Biochemist: The target is an N-acetyltransferase from Ornithinimicrobium, possibly a single domain: MSEPQIVHHPDHKRWEAMVGEGQDARSVGFLSYEMRGDVMDMQHTVVDPAMRGHGLGGRLVEAGLQHARAEGLRVRPTCPFIPPYMAQHPEHLDLLEGAPKVGESDG

The starting binder is an antibody Fv: VH: QVQLVESGGGVVQPGRSLRLSCAASGFTFSDYYMHWVRQAPGKGLEWVAVISDDGLDKYYTDSVKGRFTISRDNSKNTLYLQMNTLRAEDTAVYYCARGNPKLVYYPLSGMDVWGKGTTVTVSS VL: DIQMTQSPSSLSASVGDRVTITCRASQSIIFLLNWYQQKPGKAPKLLIYAADKLQSGVPSRFSGSGSGTDFTLTISSLQPEDFATYYCQQGYDYPSTFGGGTKVEIK

In silico complex, binder last:
Amino acid sequence: MSEPQIVHHPDHKRWEAMVGEGQDARSVGFLSYEMRGDVMDMQHTVVDPAMRGHGLGGRLVEAGLQHARAEGLRVRPTCPFIPPYMAQHPEHLDLLEGAPKVGESDG
Amino acid sequence: QVQLVESGGGVVQPGRSLRLSCAASGFTFSDYYMHWVRQAPGKGLEWVAVISDDGLDKYYTDSVKGRFTISRDNSKNTLYLQMNTLRAEDTAVYYCARGNPKLVYYPLSGMDVWGKGTTVTVSS
Amino acid sequence: DIQMTQSPSSLSASVGDRVTITCRASQSIIFLLNWYQQKPGKAPKLLIYAADKLQSGVPSRFSGSGSGTDFTLTISSLQPEDFATYYCQQGYDYPSTFGGGTKVEIK
């Protein structure tokens, strides 16, 4: 069956998980945020219960975290789903607001 | 007991201003998003505005943007609505309502406590 | 903005009848739909949140169903105290919006 696609809607300050195509596409989840300067405050993660067990909440959070990294942003994990996710994905912990900055050239 | 009490309504002429207040008691006010909802005489409910628990985020229905300002003072457990440049179509009962944080799905996921409302009448 | 179309605008029913009220969203709102009851001269009362969750203290004859764009409030056995106007509300995106209301009159 169709795999949900994660789409960033910056005008509505959210990532949406979409199923279907064209005019039949519909939202089955989202991660919403607010911008505080260079901090992305990730506030809500919502997933259609019918899609639970498919890892969709994690996919939404991952999209947000990857965007924050690409754009040089820090993350405030206001949504209660996000801190446990980041604990299980410690490669993102340097994105946390207030975390020590880790140089990419430490190598 | 959880309670919300609105005040500040009245009769004013078009173009004037009013400030509504909503006093909250019986719960930790600073943990909740708070809303204003209005109802014109004989009409349905219209969502007006919401403010986040810390006061940083504010959202409005289109018809009031630029004229109304929602605010809160968490030290006084009070929600406010500053209404400038009032119009006849702003005539309504204005309700203060508490958002539901218990199942933190989304701040708009239900308004579980409402005040009795305060009446605003805008007429010449 | 997401428009909510509620039907019927009014209905009359007898005590004991099963009553259904529908609400249609102009786009998918997943499950982020609430139902309220309002009696004359009183503030609204939350009945159902998240499409199908019964608010504490609400009688079990009330139930909600639906997801995506089409939602239903059901009263399984209408009681005299259930005459009121019922409103749906989407909590998916700002600005939040209500349906136009359904007035339920007891014969």

Where do they meet?

Structural biologist: Mostly along the target's strands. The heavy chain (H:) meets Glu34, Arg36, Gln43 and His44, while the light chain (L:) covers Arg14, Ser27 to Phe30, and Val46 to Pro49. Numbering is sequential along each chain, and unprefixed residues are the target's. Every structure and binding verdict here comes from computation, not experiment.

Biochemist: Taking the best design so far as the baseline, how does H:Y105E/L:F31R affect binding?

Structural biologist: Favourably: predicted binding improves, and both substitutions stay. Position H:105, in CDR-H3, only grazes His44 to Val46 with either residue. In CDR-L1, L:Arg31 keeps the phenylalanine's contact with Pro49 but leaves Val46 and Asp48, while L:Ser28 gains Arg26. These contacts don't explain the gain, and neither substitution can be credited alone.

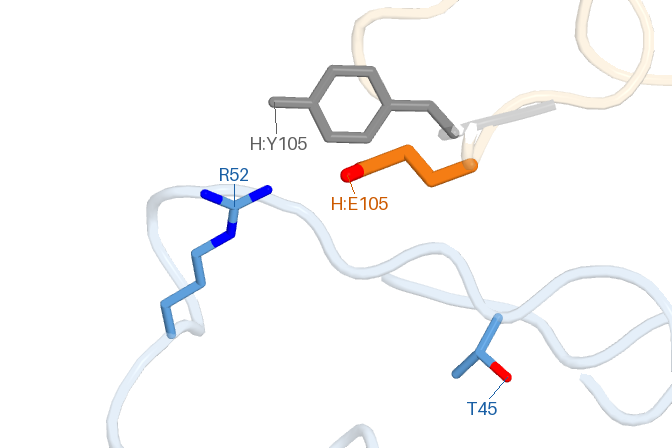
H:Y105E near Thr45 and Arg52, with the old side chain gray, the new one orange and target residues blue. The close-ups each come from a single predicted structure, whose polar contacts are dashed; the text follows the consensus of the predictions, so the two can differ.

Biochemist: Does H:L56E/L:S28V retain less affinity than the baseline?

Structural biologist: Yes, far less is predicted, with no reliable binding pose. H:Leu56 in CDR-H2 rested against Arg36, and L:Ser28 touched Arg26 and hydrogen-bonded to Ser27's backbone. Losing the leucine's packing or putting branched valine in that loop could be responsible.

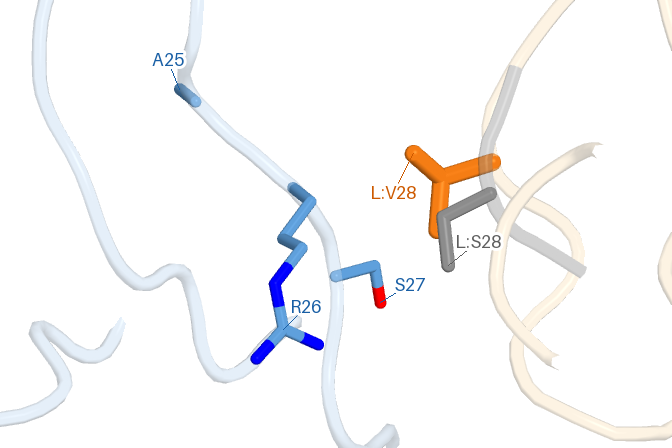
L:S28V beside Ala25, Arg26 and Ser27.

Biochemist: Where does L:S28G land relative to the baseline?

Structural biologist: Above it in predicted binding, so it is kept. Glycine gives up the Arg26 contact and the hydrogen bond, only brushing Ser27. Perhaps backbone freedom or extra room in CDR-L1 is worth more than those interactions.

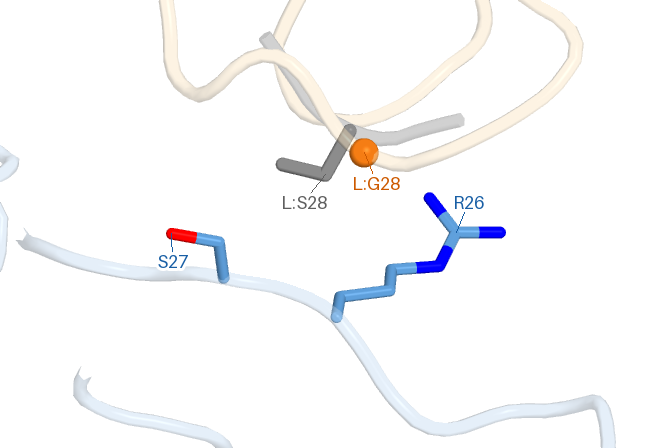
L:S28G beside Arg26 and Ser27.

Biochemist: Is L:I30K favourable or unfavourable?

Structural biologist: Strongly unfavourable in the prediction, which finds no convincing pose. L:Ile30 lay against Val28, Gly29, Phe30 and Asp48. Despite that aspartate, the patch is mostly nonpolar and probably a costly place to bury a charge.

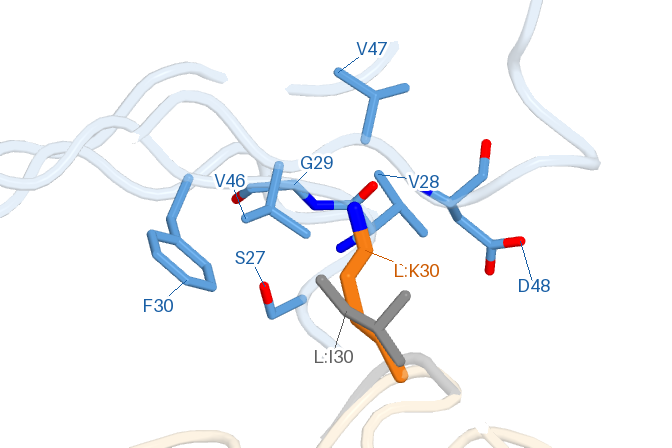
L:I30K overlaid on the earlier pose, near Val28, Gly29, Phe30 and Asp48.

Biochemist: If the baseline acquires H:Y106I/L:L32P, which way does binding move?

Structural biologist: Sharply downward, most likely; the modelled placement becomes uncertain. H:Tyr106 hydrogen-bonded to Arg14 and touched Phe30, His44 and Val46, while L:Leu32 also leaned on Phe30. Isoleucine cannot make that side-chain bond, and proline may distort CDR-L1, but their effects can't be separated.

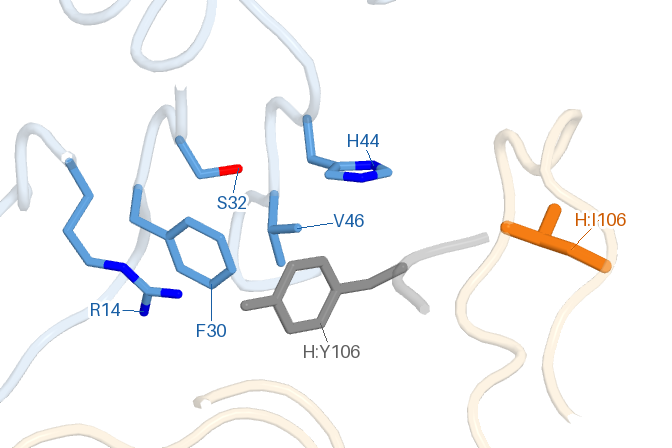
H:Y106I overlaid on the earlier pose, near Arg14, Phe30, His44 and Val46.

Biochemist: What is the effect of H:E105Y/H:P107L?

Structural biologist: Predicted binding suffers badly. The restored tyrosine reaches Phe81, but H:Leu107 finds no stable contact where proline sat against His44. H:Tyr106 loses Val46, and H:Asp57 loses its bond to Gln43, though H:Tyr33 and H:Tyr59 gain bonds. Proline may be holding CDR-H3 in shape, but this pair cannot prove it.

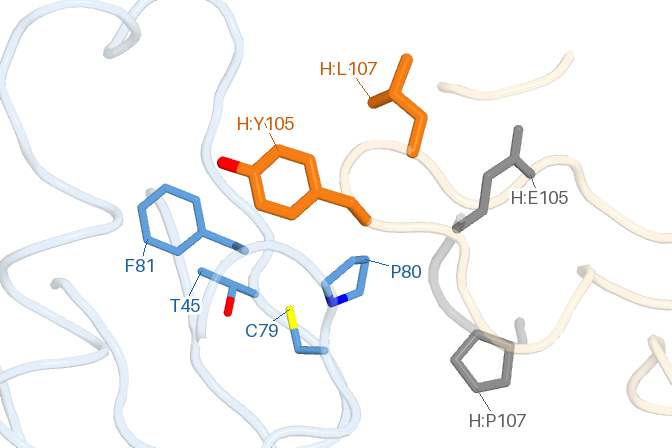
H:E105Y/H:P107L near Thr45, Cys79, Pro80 and Phe81, with the old binder overlaid on the new pose.

Biochemist: Does L:G28S/L:L32F hold less affinity than the baseline?

Structural biologist: Yes, much less, as computed. Serine recovers its Arg26 and Ser27 interactions, and L:Phe32 adds Val46 to the leucine's Phe30 contact. Elsewhere, H:Tyr59 gains a bond to Lys13, while H:Asp57 loses Gln43 and L:Tyr92 stops packing against Ser27. Serine has already trailed glycine, so the phenylalanine's share is unclear.

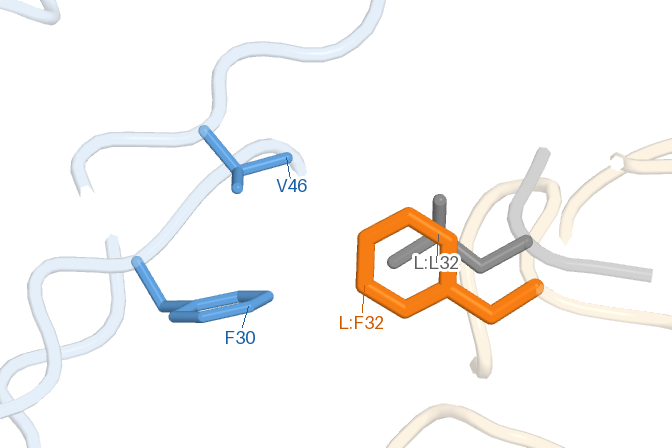
L:L32F beside Phe30 and Val46.

Biochemist: Where does L:Y92F land?

Structural biologist: About on par in predicted binding, so the baseline stands. Removing this CDR-L3 hydroxyl costs hydrogen bonds to Glu16 and Ser27, but the ring still rests on Ser27 and Phe30, and the backbone still bonds to Arg14. The hydroxyl appears dispensable.

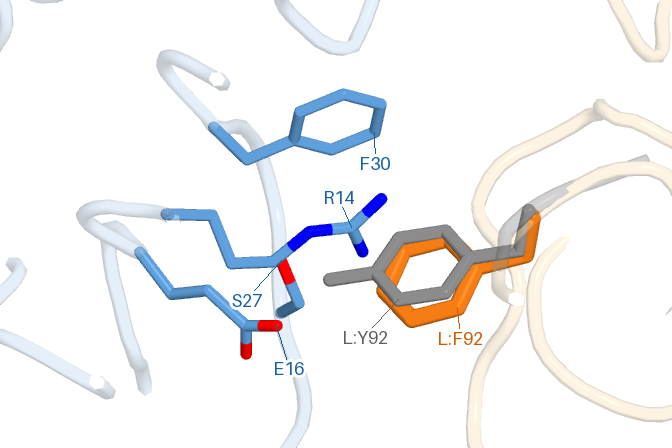
L:Y92F among Arg14, Glu16, Ser27 and Phe30.

Biochemist: Is H:Y106E favourable or unfavourable?

Structural biologist: Favourable in the prediction, and it joins the baseline. Glutamate gives up Arg14, Phe30 and His44, keeps Val46, and hydrogen-bonds to Val47's backbone. A carboxylate suits an exposed backbone NH, which may explain the gain. The surroundings shift too: H:Tyr59 bonds to Lys13, H:Asp57 releases Gln43, and H:Lys102 settles against Gln43, near the like-charged Arg36.

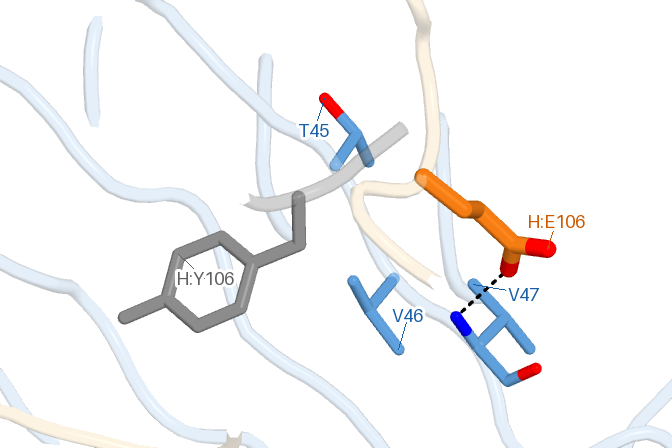
H:Y106E near Thr45, Val46 and Val47, with the old binder overlaid on the new pose.

Biochemist: Suppose the baseline takes on H:Y33Q. Which way does binding go?

Structural biologist: Probably nowhere; the prediction stays about flat, and tyrosine remains. In CDR-H1, it hydrogen-bonded to His44, whereas glutamine makes no lasting contact. H:Lys102 leaves Gln43 and Arg36, and the backbone of H:Glu105 picks up His44, possibly compensating.

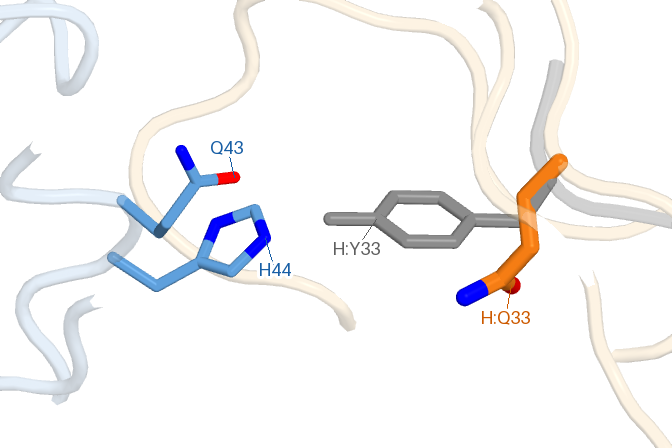
H:Y33Q beside Gln43 and His44.

Biochemist: How would you characterise the effect of L:I30L?

Structural biologist: Very unfavourable for predicted binding. Leucine keeps Val28, Gly29 and Asp48 and adds Phe30 and Val46. Across the interface, however, H:Tyr33 loses His44, H:Lys102 loses Gln43, and H:Glu105 stops packing against Thr45. The different branching may nudge the whole Fv out of position, so being hydrophobic seems insufficient here.

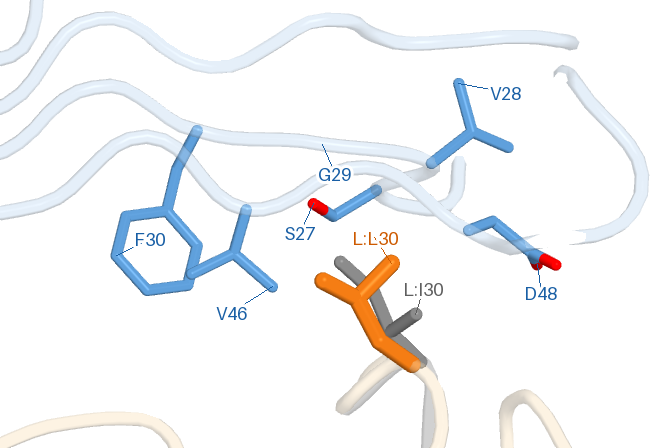
L:I30L among Val28, Gly29, Phe30, Val46 and Asp48.

Biochemist: Does H:Y59Q/H:E105L retain less affinity?

Structural biologist: Yes, far less is expected, and no dependable pose emerges. H:Tyr59 in CDR-H2 hydrogen-bonded to Lys13 and Glu34. In this baseline, H:Glu105 pairs backbone to backbone with Thr45 and lies against Thr45, Cys79 and Phe81. Glutamine may lack the tyrosine's reach, or leucine may disturb that pairing.

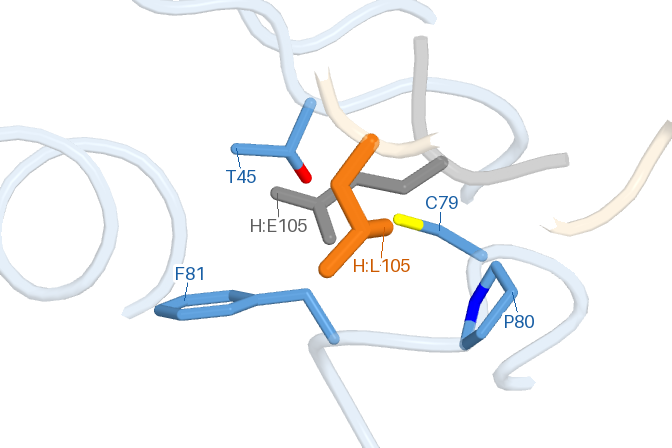
H:E105L near Thr45, Cys79, Pro80 and Phe81.

Biochemist: Where does H:D57W/H:E106L fall against the baseline?

Structural biologist: Far below it in the prediction, without a credible pose. H:Asp57 formed a salt bridge with Arg36, despite lying close to Glu34, and H:Glu106 bonded to Val47's backbone. Neither hydrophobic side chain can reproduce those interactions, so either loss could matter.

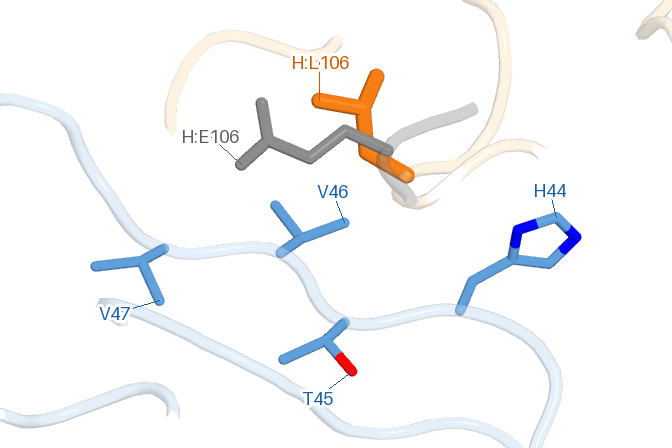
H:E106L overlaid on the earlier pose, along His44, Thr45, Val46 and Val47.

Biochemist: Does H:Y33F/L:Y92I help or hurt?

Structural biologist: It is predicted to hurt greatly, leaving the pose unresolved. Phenylalanine lacks the hydroxyl for His44, and isoleucine removes the ring that covered Ser27 and Phe30. Since H:Y33Q and L:Y92F were tolerated, I suspect the lost ring at L:92, though this trial doesn't isolate it.

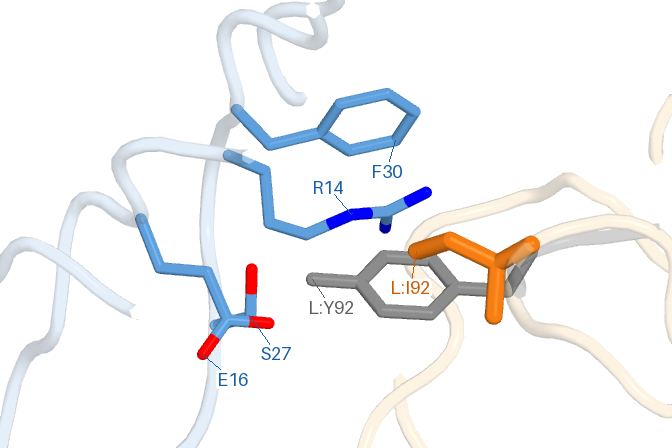
L:Y92I overlaid on the earlier pose, among Arg14, Glu16, Ser27 and Phe30.

Biochemist: And if the baseline acquires L:G28D?

Structural biologist: Predicted binding drops steeply, with no trustworthy pose. Glycine only skimmed Arg26 and Ser27. Aspartate might seem a partner for that arginine, but every side chain tried here trails glycine, alone or in a pair, suggesting a need for space or flexibility.

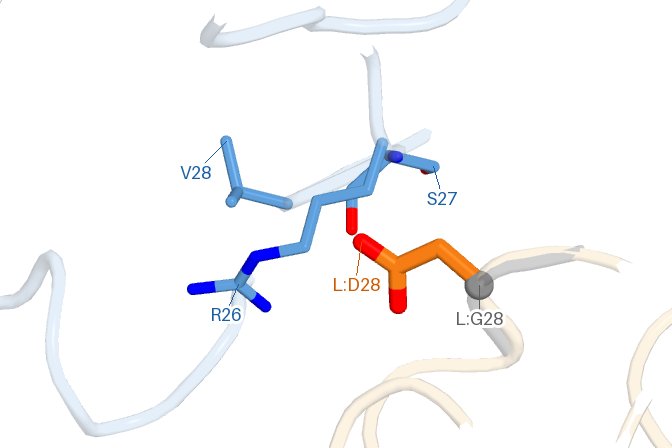
L:G28D overlaid on the earlier pose, beside Arg26, Ser27 and Val28.

Biochemist: Which design comes out best overall?

Structural biologist: The one carrying H:Y105E/H:Y106E/L:S28G/L:F31R, with a confidently modelled interface and predicted binding far better than the start: VH: QVQLVESGGGVVQPGRSLRLSCAASGFTFSDYYMHWVRQAPGKGLEWVAVISDDGLDKYYTDSVKGRFTISRDNSKNTLYLQMNTLRAEDTAVYYCARGNPKLVEEPLSGMDVWGKGTTVTVSS VL: DIQMTQSPSSLSASVGDRVTITCRASQGIIRLLNWYQQKPGKAPKLLIYAADKLQSGVPSRFSGSGSGTDFTLTISSLQPEDFATYYCQQGYDYPSTFGGGTKVEIK

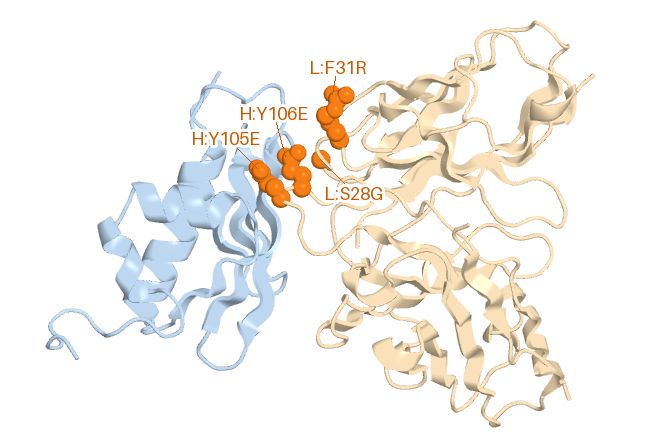
The final complex, with the target pale blue, the binder pale orange and side chains that differ from the start as orange spheres.

Biochemist: So what does this target want from a binder?

Structural biologist: The predictions favour a CDR-H3 that follows the strand from His44 to Val47, with backbone bonds from H:Val104 and H:Glu105, glutamate at H:106 bonding to Val47, and H:Pro107 against His44 and Val46. On the light chain, they favour glycine at L:28, isoleucine specifically at L:30, and an aromatic ring at L:92 over Phe30.

The best model also keeps L:Arg31 on Pro49, L:Leu32 on Phe30, H:Tyr59 bonded to Lys13 and Glu34, and salt bridges from H:Asp57 to Arg36 and L:Asp93 to Arg14, though none is tested alone. The hydroxyls of H:Tyr33 and L:Tyr92 look optional.

Avoid side chains at L:28, lysine or leucine at L:30 and, more tentatively, aliphatic replacements at H:105 to H:107. Above all, don't chase extra contacts: in these models, a residue can touch more of the target while the interface as a whole fares worse.